Student: The target is a bacterial DUF5615 domain-containing protein.

Target sequence: MLRLLSDENFNGDIVRGLFLRQPDLDLLRVQDVGLRKVDDQEILDWATSNGRILLTHDRATMPDFAYERLSQGQQMSGLFVINDRMPVRQVIDELLLLIDCSEQDEWKGIVLYLPL

Starting antibody Fv: VH: EVQLVQSGAEVKKPGSSVKVSCKASGYTFESYSIHWVRQAPGQGLEWIGEIFIKIDYTKYNQKFKDRATLTVDKSTSTAYMELSSLRSEDTAVYYCAREEDDGYHGAFLVWGQGTLVTVSS VL: DIQMTQSPSSVSASVGDRVTITCKASQSISNYLAWYQQKPGKSPKLLIYKTNTLASGVPSRFSDSGSGTDFTLTISSLQPEDFATYFCQQADNFPWTFGGGTKVEIK

The predicted pose of the binder on its target:
Amino acid sequence: MLRLLSDENFNGDIVRGLFLRQPDLDLLRVQDVGLRKVDDQEILDWATSNGRILLTHDRATMPDFAYERLSQGQQMSGLFVINDRMPVRQVIDELLLLIDCSEQDEWKGIVLYLPL
Amino acid sequence: EVQLVQSGAEVKKPGSSVKVSCKASGYTFESYSIHWVRQAPGQGLEWIGEIFIKIDYTKYNQKFKDRATLTVDKSTSTAYMELSSLRSEDTAVYYCAREEDDGYHGAFLVWGQGTLVTVSS
Amino acid sequence: DIQMTQSPSSVSASVGDRVTITCKASQSISNYLAWYQQKPGKSPKLLIYKTNTLASGVPSRFSDSGSGTDFTLTISSLQPEDFATYFCQQADNFPWTFGGGTKVEIK
Repeated sequence: MLRLLSDENFNGDIVRGLFLRQPDLDLLRVQDVGLRKVDDQEILDWATSNGRILLTHDRATMPDFAYERLSQGQQMSGLFVINDRMPVRQVIDELLLLIDCSEQDEWKGIVLYLPL
Repeated sequence: EVQLVQSGAEVKKPGSSVKVSCKASGYTFESYSIHWVRQAPGQGLEWIGEIFIKIDYTKYNQKFKDRATLTVDKSTSTAYMELSSLRSEDTAVYYCAREEDDGYHGAFLVWGQGTLVTVSS
Repeated sequence: DIQMTQSPSSVSASVGDRVTITCKASQSISNYLAWYQQKPGKSPKLLIYKTNTLASGVPSRFSDSGSGTDFTLTISSLQPEDFATYFCQQADNFPWTFGGGTKVEIK
């Protein structure tokens, strides 16, 4: 079971589908933890401090911030970058595969792109 | 076992609003979406929207987005659909429905009994 | 919106007949299609979803076939309780949309 954080603009259809398939999923949304309208670096800081993998559709800037943290010797708990044109059902299937078949610490310092 | 029980029939004037209730029992209310679907007399079915209760997520058919409001009361396991600015073409039976057990295929397994809303002057 | 076109609009049939109802989507919906039965004054009842997955308690005389855009519901031997209206529904892309229905009537 992975511990996840979705950013503010992450597709709610994906979050809904994950919870329907796995009701005990440990996923928090940025808006649920008081991080609404916070910059990307602060979101990455919070995710790492709370041991959570960040889910995002931001292919343009979020990966760069993650790699910048790593290049400066800072920790990063994991980043999953989901293509926003990917079919929602495929995203759910691939995320559930990751949730069921991997351990939290495997993703430390890793940026993973979906589709797999 | 799993049941959705709706409020009774309503007669409304054009320009007014209606709020239909849907009380759920027999399952964990917040673990599923409640969908709303209507059927005008002699017509097919039309999806209005859904509310996924666990995260308070709503999605509307664009046709209804400006007039429909989906809400829930978790303490009574009751969902509500409010439709405003009623017109005569809104005369229909309004159903609440719950998706099949895994939610993956988007099919509606459990339906309420329907609520007739009649809009006439 | 994905348009769902059912045919025929009505069928006159006798008990024991094989009845076939078709549903066509305006674009591919893969296999995300469901079939419902509705009797007068009643709410719809789910029959089949995702390629021959029968809902609980639905008799095996109901089956479907198809993928992509063209789908078929078959009742292999019509029973008296099967006289009803049947709807297809796509669940591939929002908004969810339904076919116009096929009324199966006694001949």

All structures and binding effects discussed here are computed, not measured.

Numbering sequentially along each chain, with HC and LC marking the antibody's heavy and light chains, what does HC K54M do?

Tutor: HC Lys54, in CDR-H2, lies against target Phe19 and hydrogen-bonds to the backbone of target Pro23. Methionine is strongly disfavored by the calculation, and no reliable binding pose emerges. Its side chain cannot donate that hydrogen bond, which may explain the loss.

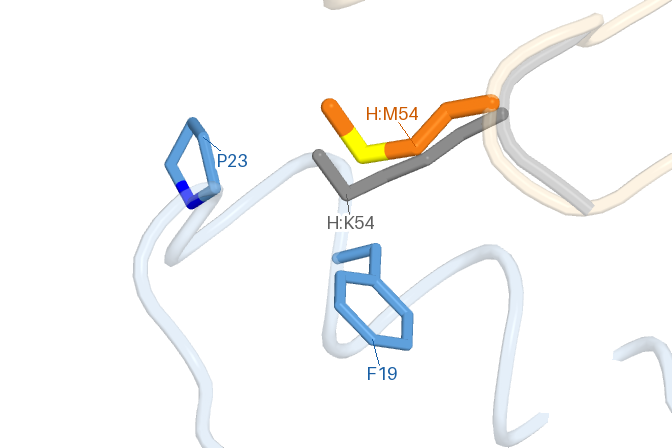
HC K54M is shown with the old side chain in gray, the new one in orange, and target Phe19 and Pro23 in blue. The close-ups each come from a single predicted structure, whose polar contacts are dashed; the description keeps to bonds found in a majority of the models.

Student: What about HC S31N?

Tutor: HC Ser31, in CDR-H1, only grazes target Leu20 and Pro23. The predicted effect is positive, so this variant becomes the parent sequence. Asparagine rests against target Pro23, probably thanks to its longer reach. Elsewhere, HC Tyr104 gives up its packing against target Arg89 and its hydrogen bond to target Asp93.

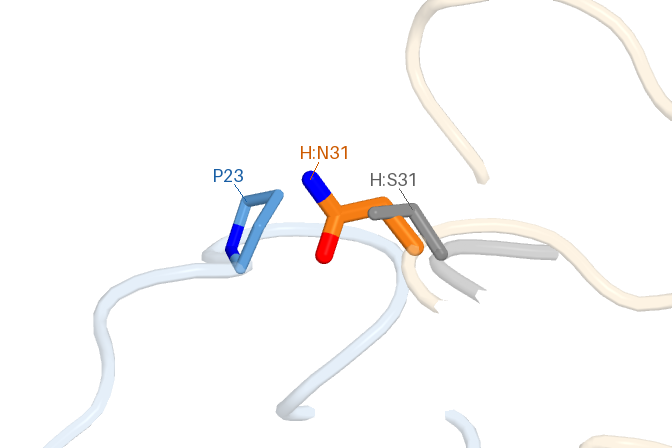
HC S31N is shown beside target Pro23.

Student: How does LC F94Y fare?

Tutor: LC Phe94, in CDR-L3, contacts target Asp13. Tyrosine is far inferior by the score. It only brushes target Asp13 and Arg16, although HC Ser33 gains a hydrogen bond to that arginine. The added hydroxyl may keep the ring from settling closely.

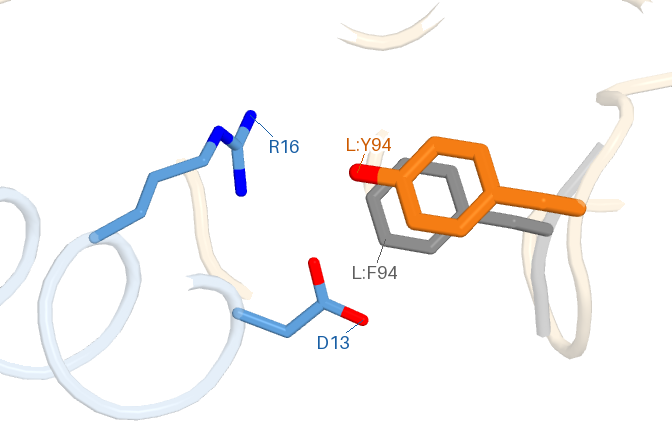
LC F94Y is shown with target Asp13 and Arg16.

Student: And HC Y57L/LC Y32W?

Tutor: HC Tyr57, in CDR-H2, covers target Gly12, Asp13 and Arg16 and hydrogen-bonds to the aspartate, while LC Tyr32, in CDR-L1, leans on target Arg89. The predicted effect is strongly negative, and the antibody cannot be placed with confidence. Losing the HC tyrosine's contacts is a plausible cause, but this variant does not separate the mutations.

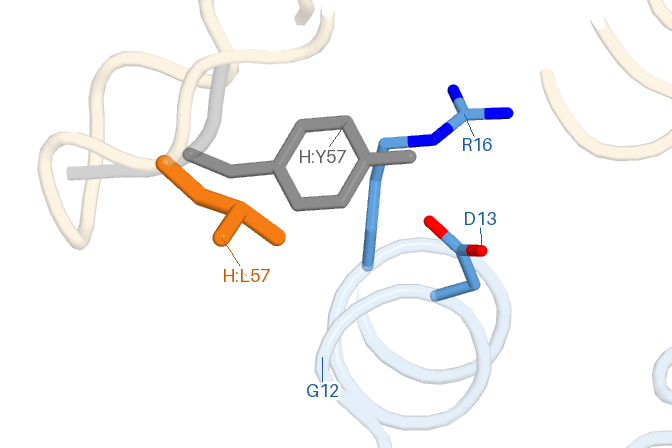
HC Y57L appears with target Gly12, Asp13 and Arg16.

Student: What happens with HC K54L/LC F94E?

Tutor: The lysine touches target Phe19 and Pro23, and the phenylalanine touches target Asp13. The calculation heavily disfavors the pair and gives no dependable pose. Leucine cannot make the lysine's hydrogen bond, and glutamate would bring negative charge near target Asp13, so either could be responsible.

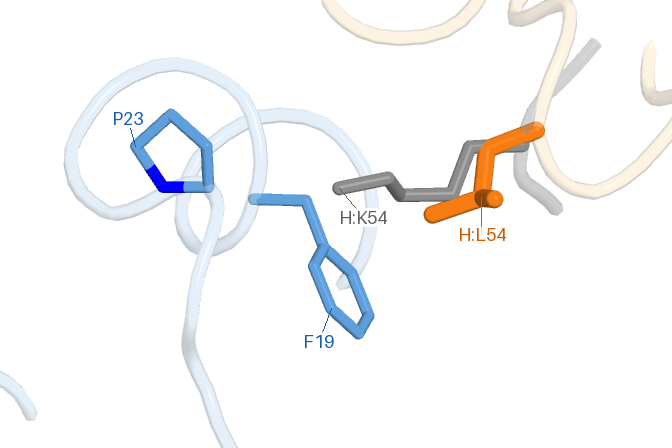
HC K54L is laid onto the parent's pose beside target Phe19 and Pro23.

Student: What about HC F52Y/Y57N?

Tutor: HC Phe52, in CDR-H2, sits against target Arg16, Phe19 and Leu20, and HC Tyr57 against target Gly12, Asp13 and Arg16. By the score, this variant is far inferior, and its placement is uncertain. A hydroxyl may suit the largely hydrophobic patch poorly, or asparagine may be too small to replace a ring.

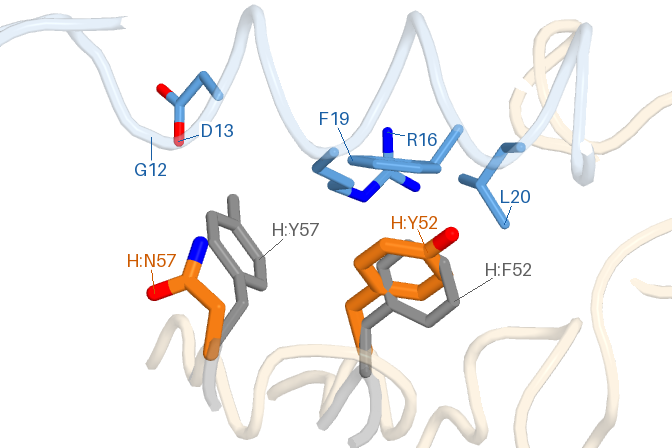
HC F52Y/Y57N is overlaid on the parent's pose with target Gly12, Asp13, Arg16, Phe19 and Leu20.

Student: How about HC G106D/LC F94W?

Tutor: HC Gly106, in CDR-H3, has no consistent target contact, and LC Phe94 touches target Asp13. The calculation favors this variant, and both mutations join the parent sequence. The aspartate forms a salt bridge with target Arg89, and the tryptophan spans target Asp13 and Arg16. HC Tyr104 re-engages target Arg89 and Asp93, while HC Glu99 leaves target Leu20. Charge pairing and a broader ring may both contribute.

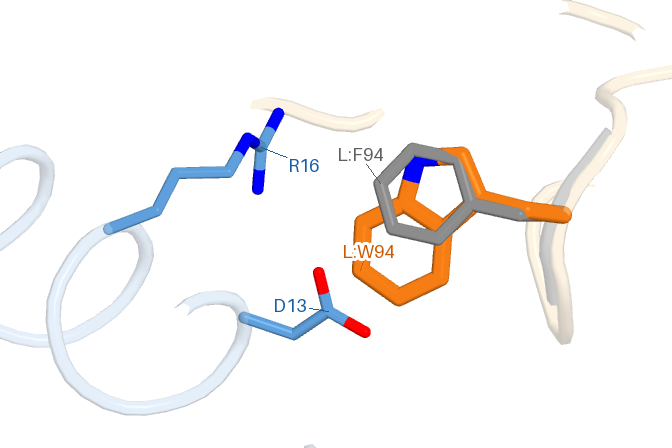
LC F94W appears beside target Asp13 and Arg16.

Student: What does HC S33A/LC N93D do?

Tutor: HC Ser33, in CDR-H1, lightly touches target Arg16 and Leu20, and LC Asn93, in CDR-L3, makes no lasting contact. The variant is superior by the score and becomes the parent sequence. The alanine only skims target Leu20 and the aspartate has no steady partner, so their own contacts do not explain the gain.

Elsewhere, HC Asp106 gains a salt bridge to target Arg16. HC Tyr104 trades its packing against target Arg89 for a backbone hydrogen bond and loses target Asp93.

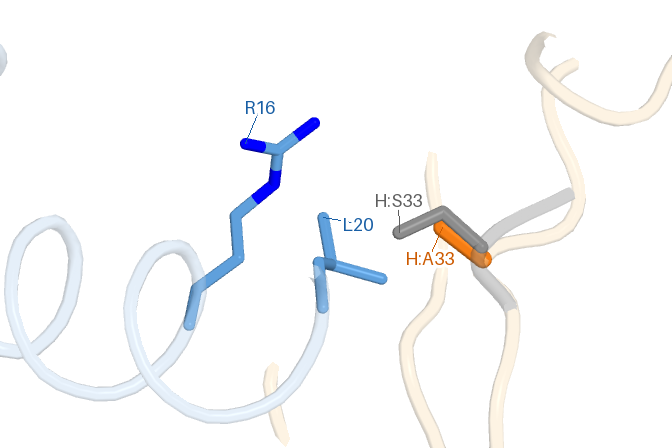
HC S33A is shown with target Arg16 and Leu20.

Student: And HC Y57L on its own?

Tutor: HC Tyr57 still covers target Gly12, Asp13 and Arg16, with its hydrogen bond to the aspartate. The predicted effect is large and negative. Leucine retains only target Gly12. HC Glu50 and HC Ile55 also stop packing against target Arg16, and HC Lys54 loses its hydrogen bond, suggesting that the tyrosine helps seat the whole loop.

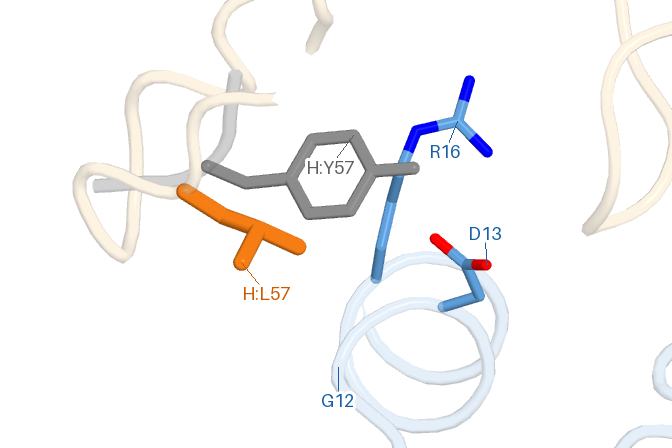
HC Y57L is drawn with target Gly12, Asp13 and Arg16.

Student: What about HC I55F?

Tutor: HC Ile55, in CDR-H2, nestles among target Val15, Arg16, Phe19 and Arg29, with a backbone hydrogen bond to the last. Phenylalanine is strongly disfavored by the calculation. No trustworthy pose results, perhaps because the ring is too bulky for that space.

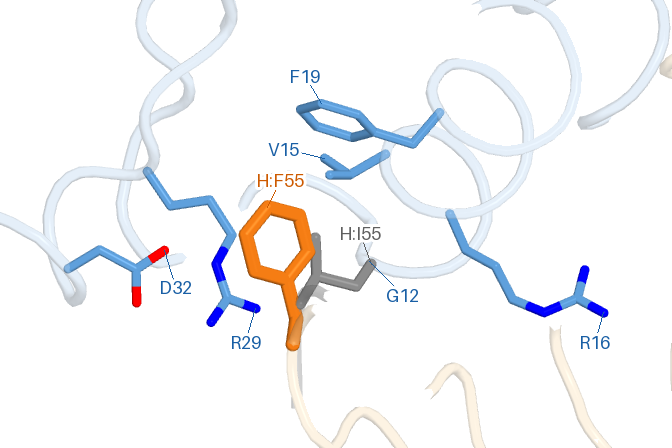
HC I55F is shown with target Gly12, Val15, Arg16, Phe19, Arg29 and Asp32.

Student: How does LC W94K compare?

Tutor: LC Trp94 lies across target Asp13 and Arg16. Lysine is inferior by the score. It forms a salt bridge with the aspartate but puts positive charge near the arginine. Repulsion and the lost ring surface probably outweigh the new pairing.

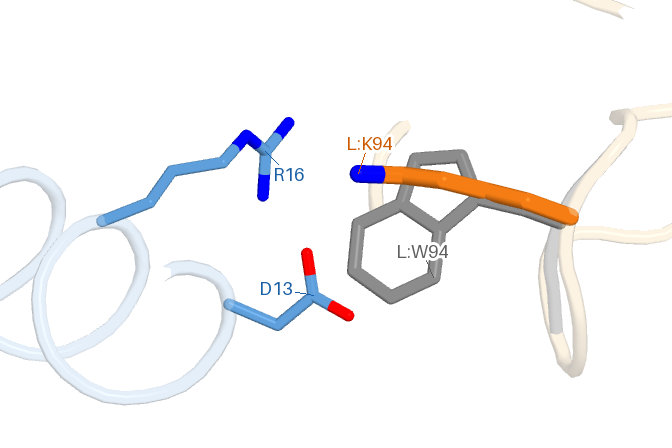
LC W94K appears with target Asp13 and Arg16.

Student: And HC Y104T?

Tutor: HC Tyr104, in CDR-H3, packs against and hydrogen-bonds to target Arg21, and makes a backbone hydrogen bond with target Arg89. The predicted effect is about neutral, so the parent sequence stays. Threonine still contacts target Arg21, which suggests that the ring adds little.

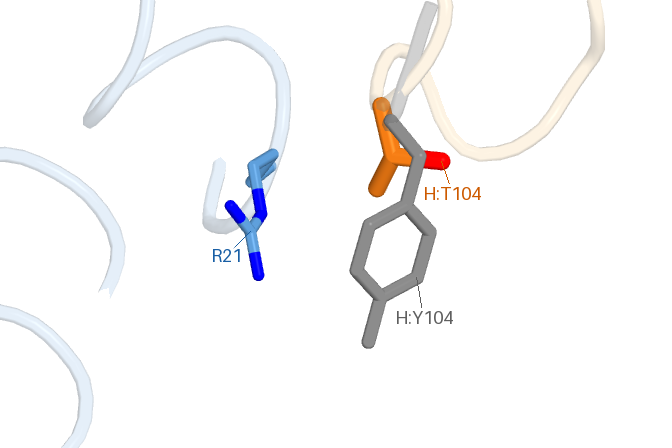
HC Y104T is drawn beside target Arg21.

Student: What happens with HC Y32G/Y104W?

Tutor: HC Tyr32, in CDR-H1, just reaches target Leu20, and HC Tyr104 engages target Arg21 and Arg89. The pair is far inferior by the score. Glycine stays marginally in touch with target Leu20, tryptophan only grazes both arginines, and HC Ile55 loses target Arg16. Glycine might loosen its loop, or tryptophan might fit poorly.

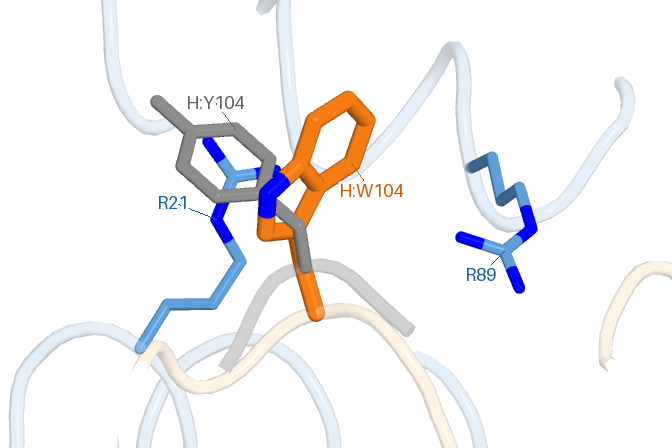
HC Y104W is shown with target Arg21 and Arg89.

Student: What does HC D106H do?

Tutor: HC Asp106 forms a salt bridge with target Arg16. The mutation has a strongly negative predicted effect. Histidine hardly reaches target Arg16 or Arg89, and LC Trp94 loses its contact with the former. Salt bridges appear from HC Glu99 to target Arg16 and from LC Asp92 to target Arg89, but they apparently cannot replace a negative charge at this position.

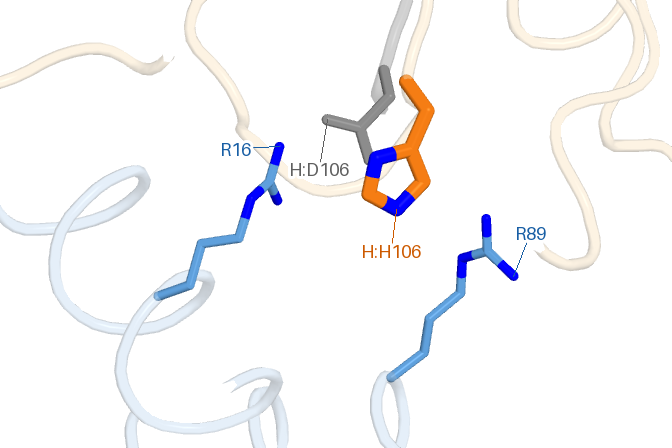
HC D106H appears with target Arg16 and Arg89.

Student: How about HC Y32M/Y57H?

Tutor: HC Tyr32 brushes target Leu20, while HC Tyr57 covers target Gly12, Asp13 and Arg16. The calculation strongly disfavors this variant and leaves its pose unresolved. Histidine may be too short to reproduce the contacts of HC Tyr57, though methionine could also contribute.

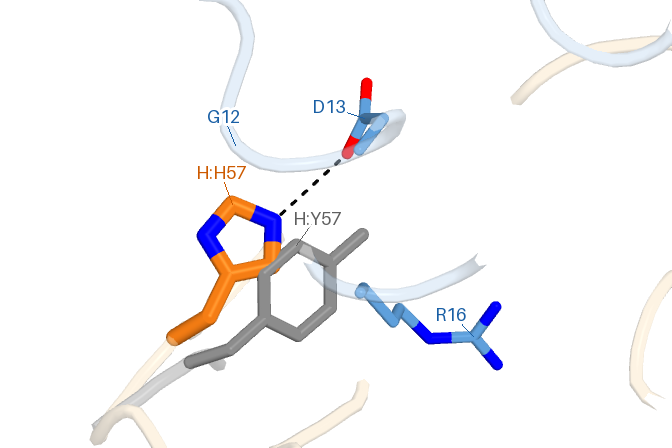
HC Y57H is drawn with target Gly12, Asp13 and Arg16.

Student: And HC D106Y/LC Y32W?

Tutor: HC Asp106 pairs with target Arg16, and LC Tyr32 rests on target Arg89. By the score, the variant is far inferior. The new tyrosine packs against both arginines, and the new tryptophan keeps the contact with target Arg89. HC Glu99 gains a salt bridge to target Arg16, and HC Tyr104 gains contacts with target Arg89 and Asp93, but LC Trp94 loses target Arg16. As with histidine, the missing charge is a likely cause, although the LC mutation may share responsibility.

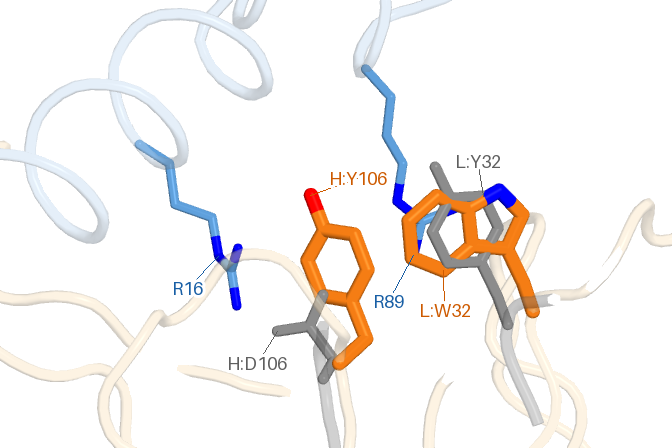
HC D106Y/LC Y32W is shown with target Arg16 and Arg89.

Student: Which design ranks highest overall?

Tutor: The variant carrying HC S31N/S33A/G106D and LC N93D/F94W. It is far superior to the start by the score, and its interface is predicted with confidence.

Its sequence: VH: EVQLVQSGAEVKKPGSSVKVSCKASGYTFENYAIHWVRQAPGQGLEWIGEIFIKIDYTKYNQKFKDRATLTVDKSTSTAYMELSSLRSEDTAVYYCAREEDDGYHDAFLVWGQGTLVTVSS VL: DIQMTQSPSSVSASVGDRVTITCKASQSISNYLAWYQQKPGKSPKLLIYKTNTLASGVPSRFSDSGSGTDFTLTISSLQPEDFATYFCQQADDWPWTFGGGTKVEIK

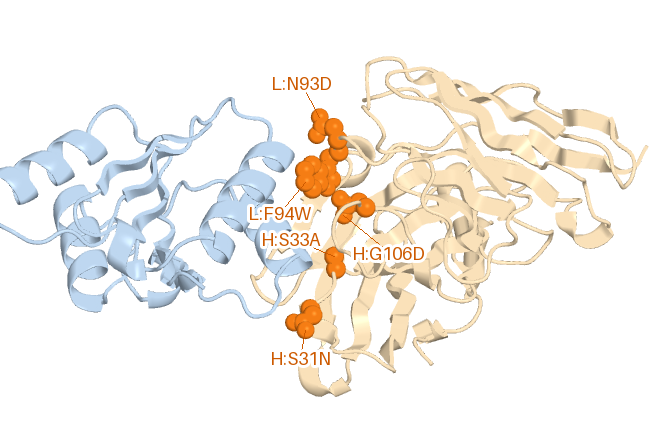
The whole complex is shown with the target in pale blue, the antibody in pale orange, and side chains that differ from the start as orange spheres.

Student: So what does this target want from a binder?

Tutor: The predictions favor close packing over the target's helical surface from Gly12 to Leu20, with complementary charges around it. CDR-H2 carries most of the interface. It offers a hydrophobic ring at HC Phe52, a long hydrogen-bond donor at HC Lys54, a branched aliphatic side chain at HC Ile55, and a hydrogen-bonding ring at HC Tyr57.

The acids HC Glu50 and HC Asp106 pair with target Arg16, HC Lys59 pairs with target Asp13, and the broad ring of LC Trp94 spans both. Further out, HC Asn31 reaches target Pro23, while LC Tyr32 and the backbone of LC Ala91 meet target Arg89. HC Ala33 and LC Asp93 are favored as a pair, and HC position 104 accepts threonine as well as tyrosine.

The predictions argue against methionine at HC 54, phenylalanine at HC 55, leucine at HC 57, histidine at HC 106, and tyrosine or lysine at LC 94. Combined mutations point the same way, with less certainty: keep the lysine, tyrosine and aspartate at HC 54, 57 and 106.